# Fitting a minibinder to the aromatic surface of DinB

An exposed patch of aromatic side chains poses an awkward chemical problem. It offers plenty of nonpolar surface to bury, but few directional interactions to hold a partner in one register. The site here, on damage-inducible protein DinB from Acidobacteriota, is of this kind, with phenylalanine and tryptophan rings among scattered polar groups.

Target sequence: MTLREFYLQRRQAEFPVFMRVLKAISKDQLNYKPAERSPSAEQLVWTLTTELKSCLDVVIDNKAEWKSVPPPSIDEMLEKFERWSNELTDRVSKMDEEAWNRTAQFYVNGKVVSEQPVGTFLWFILFDAIHHRGQLAAYLRPMGSKVPAIYGPSADEPSKT

The starting minibinder, of 63 residues: MDFFDFFDFKEFDEFLKLLEEVLKDQSKKNLKKVLKKVDKSDKKNSYFFKFLREFIKELLKNS

Folding the sequences together gives this model.
Amino acid sequence: MTLREFYLQRRQAEFPVFMRVLKAISKDQLNYKPAERSPSAEQLVWTLTTELKSCLDVVIDNKAEWKSVPPPSIDEMLEKFERWSNELTDRVSKMDEEAWNRTAQFYVNGKVVSEQPVGTFLWFILFDAIHHRGQLAAYLRPMGSKVPAIYGPSADEPSKT
Amino acid sequence: MDFFDFFDFKEFDEFLKLLEEVLKDQSKKNLKKVLKKVDKSDKKNSYFFKFLREFIKELLKNS
Repeated sequence: MTLREFYLQRRQAEFPVFMRVLKAISKDQLNYKPAERSPSAEQLVWTLTTELKSCLDVVIDNKAEWKSVPPPSIDEMLEKFERWSNELTDRVSKMDEEAWNRTAQFYVNGKVVSEQPVGTFLWFILFDAIHHRGQLAAYLRPMGSKVPAIYGPSADEPSKT
Repeated sequence: MDFFDFFDFKEFDEFLKLLEEVLKDQSKKNLKKVLKKVDKSDKKNSYFFKFLREFIKELLKNS
């Protein structure tokens, strides 16, 4: 099994967990943060969504730039997340090893911060996205939302079967 | 910028090479060989190496 094949397996396994956490967020609680210096729930959702756009830009153009852009509505962020996640999976499924190993550049504020193979960037962003999903899931309990099962039984979603 | 705060590109590249080693050969012999490399690394307690350790353990349990 290649790293690309395993990446696709991991995305397929993680996607429904992402959707469950994202759909648990109430519109009225987007500004929630556990501490003043913590990101808001809205900022976390937007980070997850824009990470997918960066992955698509890397896959399509071998280049992406992170820009600070205000989040749109939550409904638009969720629509973009689902659409861009599905597009990314489809495009990666059609890659060959040459494309997977081609160097890509990631820019922040006009400065190159990463110069790595496409596959390395995609794997890194997937781990970062799972990290931010964990932050967002931890917010759900204080927001009055149920915490979905992420890596197995939890206090809020014990295994019932 | 937050996702770059906990990321060491050298550590991540090393992690992916070991993960690829596991994916290419999931025999008990190779899994134990890679697990030994993980346990000897000065990065063995890092986030990515802890993930790799648990992944290899799960594969050994099911092999």

The target presents Leu3 and Phe6 on one helical stretch, and Thr120, Trp123, Phe124 and Phe127 on another. The binder meets the site with helices 1 and 3 and a phenylalanine-rich N-terminal loop. All structures and outcomes are computed rather than measured, with each edit's effect inferred from the predicted interface.

## 1. Positions 4, 12, 19 and 47

For the binder carrying phenylalanines 4 and 12 to tyrosine, leucine 19 to tryptophan and tyrosine 47 to leucine, predicted association is strongly disfavored relative to the starting design, our first running best. Binder Phe12 and Leu19 ordinarily both rest against target Trp123, so enlarging them may crowd it. The mutant cannot be placed reliably, however, leaving no contacts to check this against.

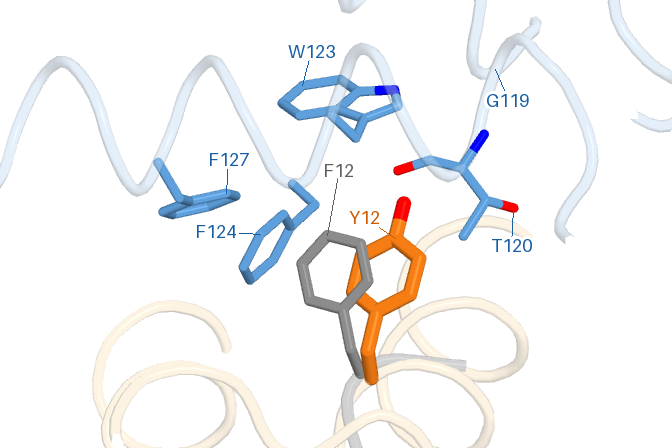
Phenylalanine 12 (gray) to tyrosine (orange), overlaid on the earlier pose, with target Thr120, Trp123, Phe124 and Phe127 in blue. The close-ups each come from a single predicted structure, whose polar contacts are dashed; a bond that most other predictions lack is treated as absent in the text.

## 2. Positions 4, 7, 23 and 51

The mutant with phenylalanines 4 and 51 to tyrosine, phenylalanine 7 to leucine and leucine 23 to proline is predicted to perform far worse than the running best. Binder Leu7 loses target Phe124, and Pro23 trades target Met1 and Phe6 for Thr2. Lacking an amide hydrogen, proline may also disturb helix 1. Whichever edit is responsible, a new hydrogen bond from binder Tyr51 to target Glu14 does not compensate.

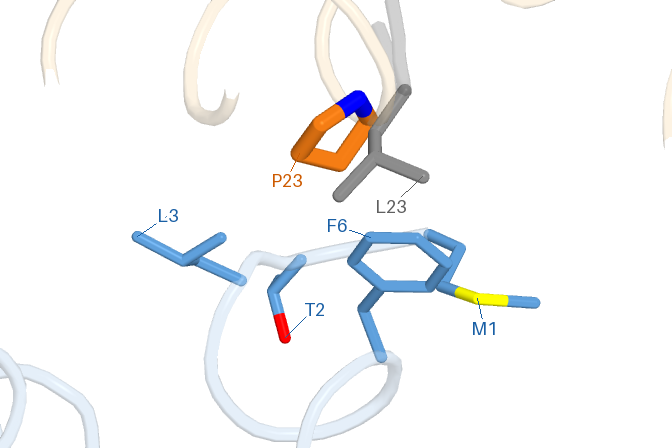
Leucine 23 to proline, beside target Met1, Thr2, Leu3 and Phe6.

## 3. Positions 7, 43, 47 and 48

Combining phenylalanine 7 to glutamate, lysine 43 to tyrosine, tyrosine 47 to proline and phenylalanine 48 to tyrosine is worth a look, because it hardly moves predicted binding. Binder positions 7 and 47 lose target Phe124 and Phe127 respectively, Tyr48 keeps target Phe127, and position 43 stays unengaged. The pose shifts, and new contacts from binder Phe4 and Phe6 may offset the losses. The edits are not kept.

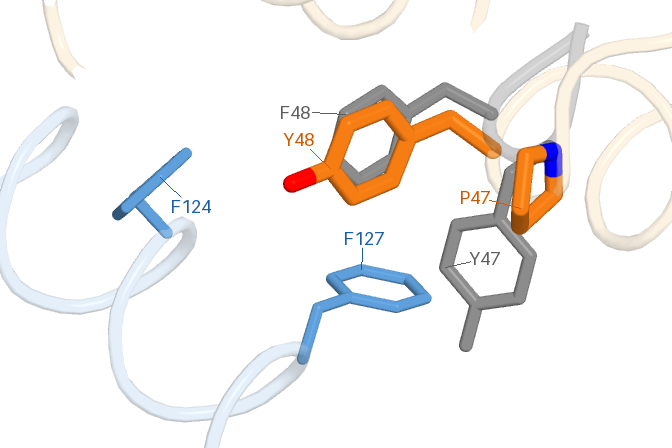
Phenylalanine 48 to tyrosine and tyrosine 47 to proline, with target Phe124 and Phe127.

## 4. Positions 4, 6, 7 and 12

The binder takes phenylalanine 4 to leucine, phenylalanine 6 to asparagine, phenylalanine 7 to isoleucine and phenylalanine 12 to tyrosine. The predicted outcome is a steep decline. In a shifted pose, binder Tyr12 hydrogen-bonds to target Ser114 and keeps Phe124, but leaves Thr120, Trp123 and Phe127. Its hydroxyl may draw the ring out of place, though the loop's loss of three rings could matter as much.

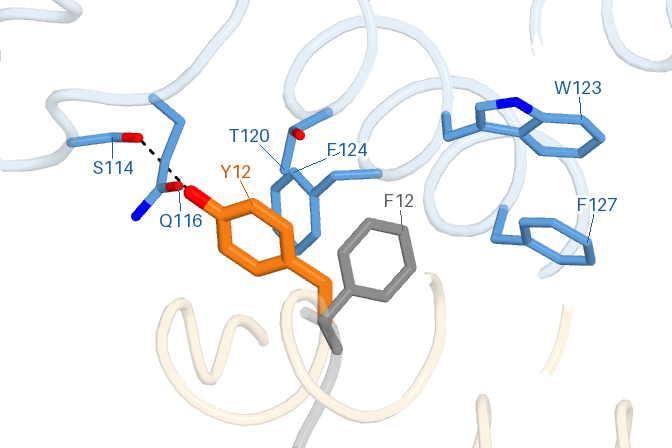
Phenylalanine 12 to tyrosine, with target Ser114, Thr120, Trp123, Phe124 and Phe127.

## 5. Position 23

With leucine 23 to valine, modelled association is on par with the running best, which stays. Valine still reaches target Met1 and Phe6, though no longer Leu3, and binder Tyr47 slips off target Phe127. A smaller aliphatic group appears sufficient here.

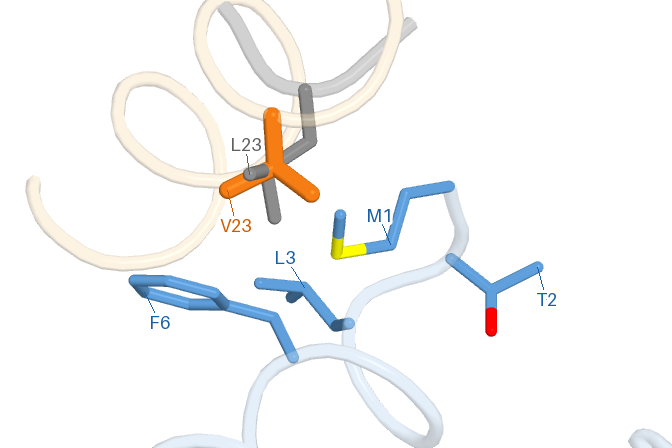
Leucine 23 to valine, beside target Met1, Thr2, Leu3 and Phe6.

## 6. Position 23

Against the target, the leucine 23 to phenylalanine mutant is computed to perform far worse than the running best. Leucine nestles among target Met1, Leu3 and Phe6, whereas the mutant has no dependable placement. Since valine is tolerated, I suspect that a broad, rigid ring fits this corner poorly.

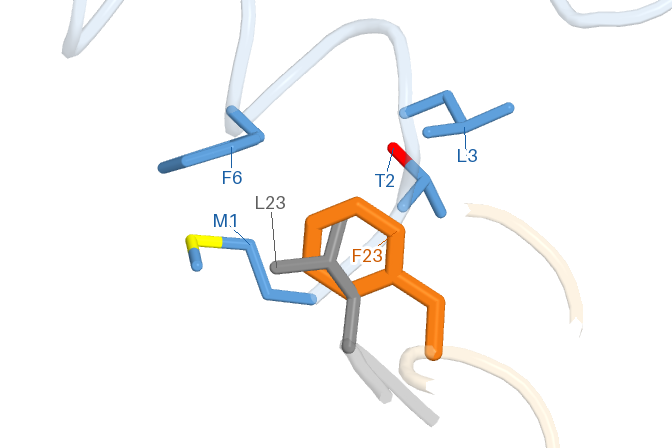
Leucine 23 to phenylalanine, with target Met1, Thr2, Leu3 and Phe6.

## 7. Position 12

Phenylalanine 12 to lysine deserves a look, because it severely impairs predicted binding. The ring spans target Thr120, Trp123, Phe124 and Phe127, while lysine retains only Phe124. The pose shifts, and binder Phe9 leaves target Ser114 and Gln116. A thin, charged chain probably cannot fill this aromatic hollow and is costly to strip of water.

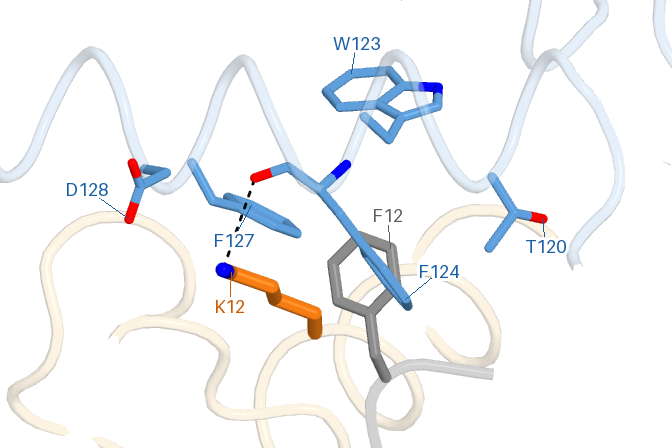
Phenylalanine 12 to lysine, with target Thr120, Trp123, Phe124, Phe127 and Asp128.

## 8. Position 51

One edit is made: phenylalanine 51 to tryptophan. The predicted outcome is an improvement, and this becomes the running best. Phenylalanine touches only target Phe127, but the larger indole also reaches target Phe6, plausibly tying the two helical stretches together. That apparently outweighs binder Phe7 leaving target Phe124 and binder Phe9 leaving target Ser114.

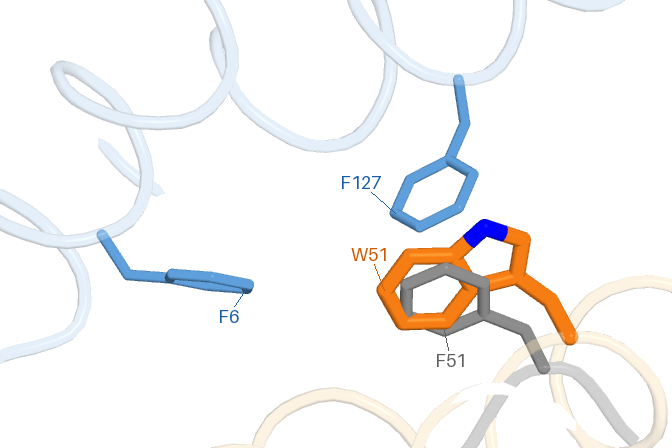
Phenylalanine 51 to tryptophan, with target Phe6 and Phe127.

## 9. Position 20

For the binder carrying glutamate 20 to glutamine, predicted association is level with the running best, so glutamate stays. Both side chains lie against target Leu3, suggesting that their shared methylene groups matter more than charge. Some binder loop contacts rearrange without evident benefit.

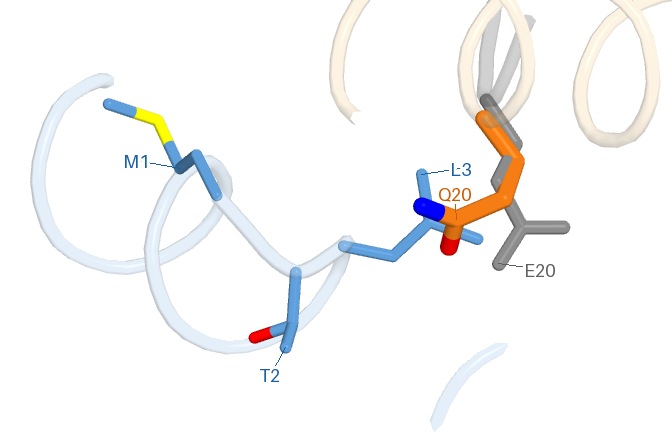
Glutamate 20 to glutamine, beside target Met1, Thr2 and Leu3.

## 10. Positions 1, 12, 20 and 23

The mutant with methionine 1 to lysine, phenylalanine 12 to valine, glutamate 20 to aspartate and leucine 23 to phenylalanine is expected to bind far worse than the running best. Binder Lys1 loses target Trp66, Val12 loses target Thr120 and Trp123, and binder Asp20 only grazes target Leu3. In the shifted pose, binder Phe23 does find packing partners. It remains a suspect, having fared badly alone, as does the shrunken side chain at 12.

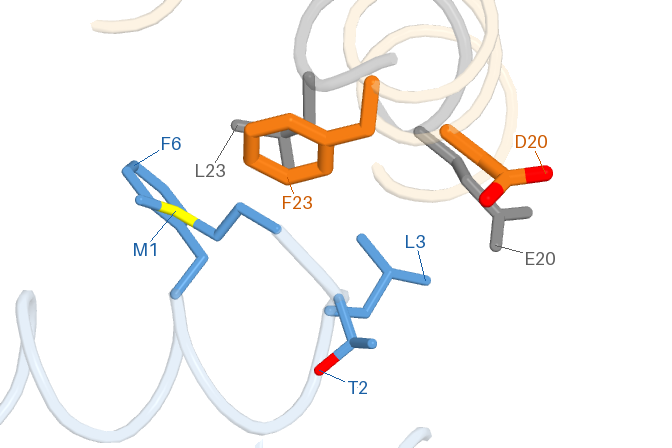
Leucine 23 to phenylalanine and glutamate 20 to aspartate, with target Met1, Thr2, Leu3 and Phe6.

## 11. Position 16

Leucine 16 to lysine merits attention, because it sharply weakens modelled binding. Leucine covers target Thr120 and Trp123. Lysine hydrogen-bonds to that threonine and touches target Leu3, but leaves the tryptophan. Binder Phe12 also loses target Phe127, and binder Leu23 loses its packing and backbone hydrogen bond with target Met1. The new polar bond seems a poor exchange for nonpolar fit.

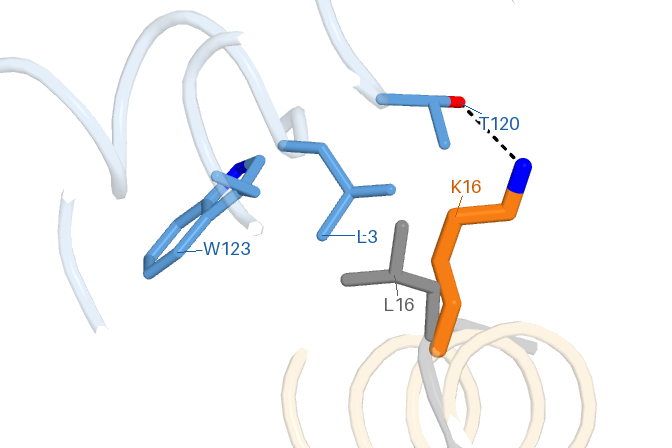
Leucine 16 to lysine, with target Leu3, Thr120 and Trp123.

## 12. Positions 6, 7, 12 and 15

The edits are phenylalanines 6 and 7 to glutamate, phenylalanine 12 to glutamine and phenylalanine 15 to valine. The outcome is a large decline in predicted binding. Neither glutamate holds the largely nonpolar surface its ring covered, including target Phe106 and Val113. The pose shifts and binder Gln12 keeps only target Phe124, although binder Val15 still meets target Phe127. Lost aromatic packing is the likely collective cause.

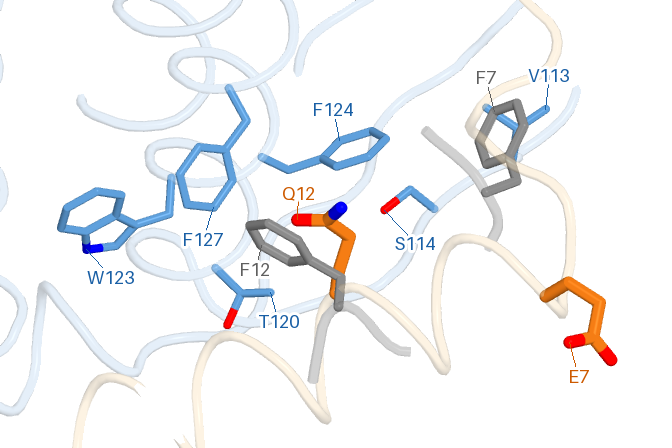
Phenylalanine 12 to glutamine and phenylalanine 7 to glutamate, with target Val113, Ser114, Trp123, Phe124 and Phe127.

## 13. Positions 3, 9, 16 and 55

With phenylalanine 3 to serine, phenylalanine 9 to alanine, leucine 16 to arginine and phenylalanine 55 to aspartate, computed association is strongly disfavored relative to the running best. Binder Phe9 by now covers target Gln116, Thr120, Phe121 and Phe124, and alanine holds none of them. Binder Ser3 loses target Trp66, binder Arg16 merely brushes target Thr120, and binder Asp55 puts a charge against target Phe6. Any of these could contribute, and the pose moves too.

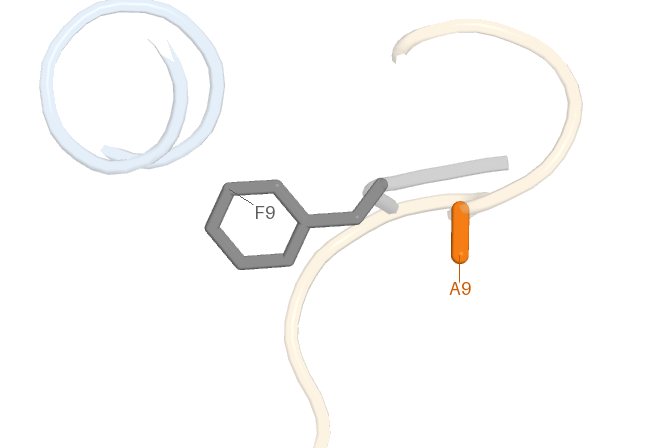
Phenylalanine 9 to alanine, with the old binder overlaid on the new pose and no target residue near enough to draw.

## 14. Position 12

The phenylalanine 12 to glutamine mutant is predicted to perform far worse than the running best. Glutamine keeps target Phe124 and Phe127 but loses Thr120 and Trp123, and the pose shifts. Because glutamine is neutral, charge alone cannot explain this position's sensitivity. The ring's nonpolar breadth is probably what counts.

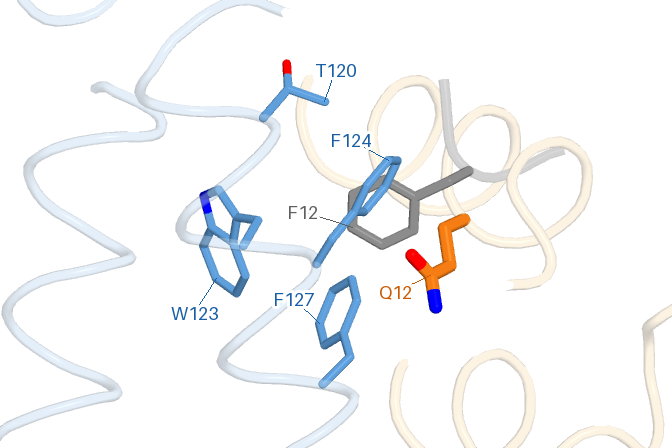
Phenylalanine 12 to glutamine, with target Thr120, Trp123, Phe124 and Phe127.

## 15. Positions 2, 13, 48 and 55

Combining aspartate 2 to isoleucine, aspartate 13 to lysine and phenylalanines 48 and 55 to tyrosine is worth a look, because it improves predicted binding. All four edits join Trp51 in the running best.

Neither aspartate has a lasting partner, whereas Ile2 lies against target Pro39 and Thr47, and binder Lys13 hydrogen-bonds to target Gln116. Binder Tyr48 keeps target Phe127 but loses Phe124, while binder Tyr55 stays on target Phe6. As the pose shifts, binder Tyr47 gains a hydrogen bond to the backbone of target Phe127 and packs against target His131. Extending the rim of the interface plausibly helps, but no single edit can take the credit.

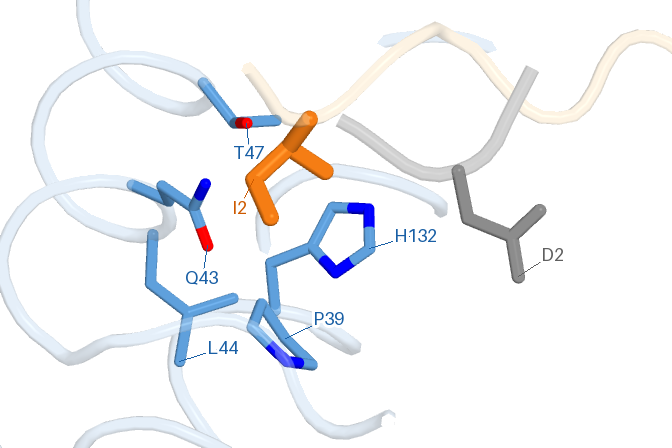
Aspartate 2 to isoleucine, with the old binder overlaid on the new pose, near target Pro39, Gln43, Leu44, Thr47 and His132.

## 16. Positions 2, 9, 12 and 15

The binder takes isoleucine 2 to serine, phenylalanine 9 to isoleucine, phenylalanine 12 to glutamine and phenylalanine 15 to glycine. The predicted outcome is a steep decline. Ser2 leaves target Pro39 and Thr47, binder Ile9 and Gln12 retain only target Phe124, and binder Gly15 loses target Phe127. The pose shifts, and binder Leu23 and Tyr47 lose their hydrogen bonds to the target backbone. Gln12 was already damaging alone, and glycine may additionally loosen helix 1.

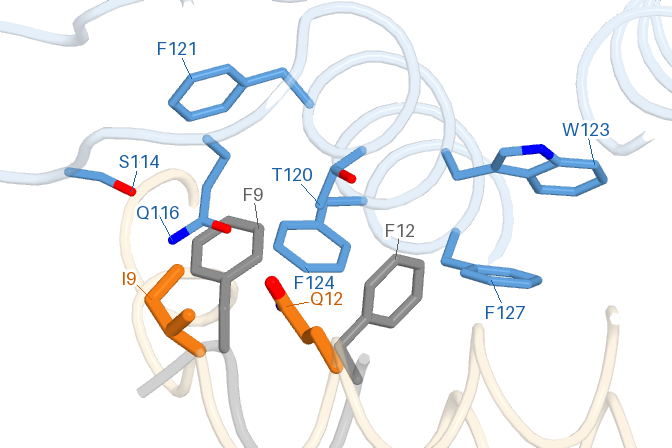
Phenylalanine 9 to isoleucine and phenylalanine 12 to glutamine, with target Gln116, Thr120, Phe121, Trp123, Phe124 and Phe127.

## What this target wants

The best design is mutant 15, predicted to bind far better than the start and with a confidently modelled interface. Its new residues are Ile2, Lys13, Tyr48, Trp51 and Tyr55.

Final sequence: MIFFDFFDFKEFKEFLKLLEEVLKDQSKKNLKKVLKKVDKSDKKNSYYFKWLREYIKELLKNS

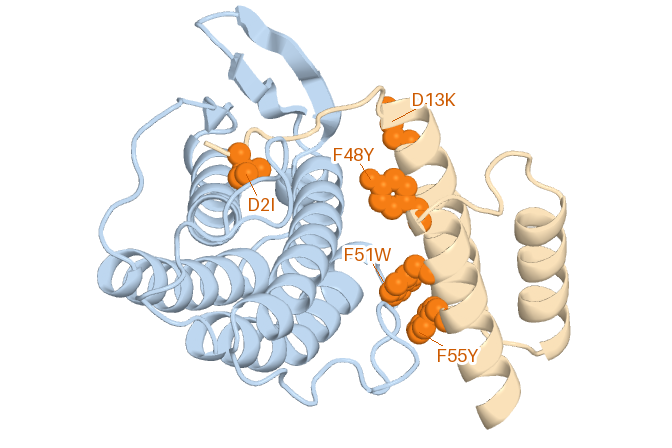
The final complex, with the target pale blue, the binder pale orange and side chains that differ from the start as orange spheres.

The predictions favor a nonpolar face on binder helix 1, with phenylalanine at 12 against target Trp123, Phe124 and Phe127, and leucine at 16 over target Thr120 and Trp123. Position 23 accepts leucine or valine, and position 20 glutamate or glutamine. Binder Phe9, Phe15 and Leu19 complete this face, though none is tested alone.

On helix 3, they favor tryptophan at 51, bridging target Phe6 and Phe127. Isoleucine at 2 for packing, lysine at 13 for hydrogen bonding and tyrosines at 48 and 55 are favored as a group.

They disfavor lysine or glutamine at 12, lysine at 16 and phenylalanine at 23, and every combination that replaces binder Phe12 also fares badly. In these models, new hydrogen bonds accompany a gain only where the nonpolar core stays packed.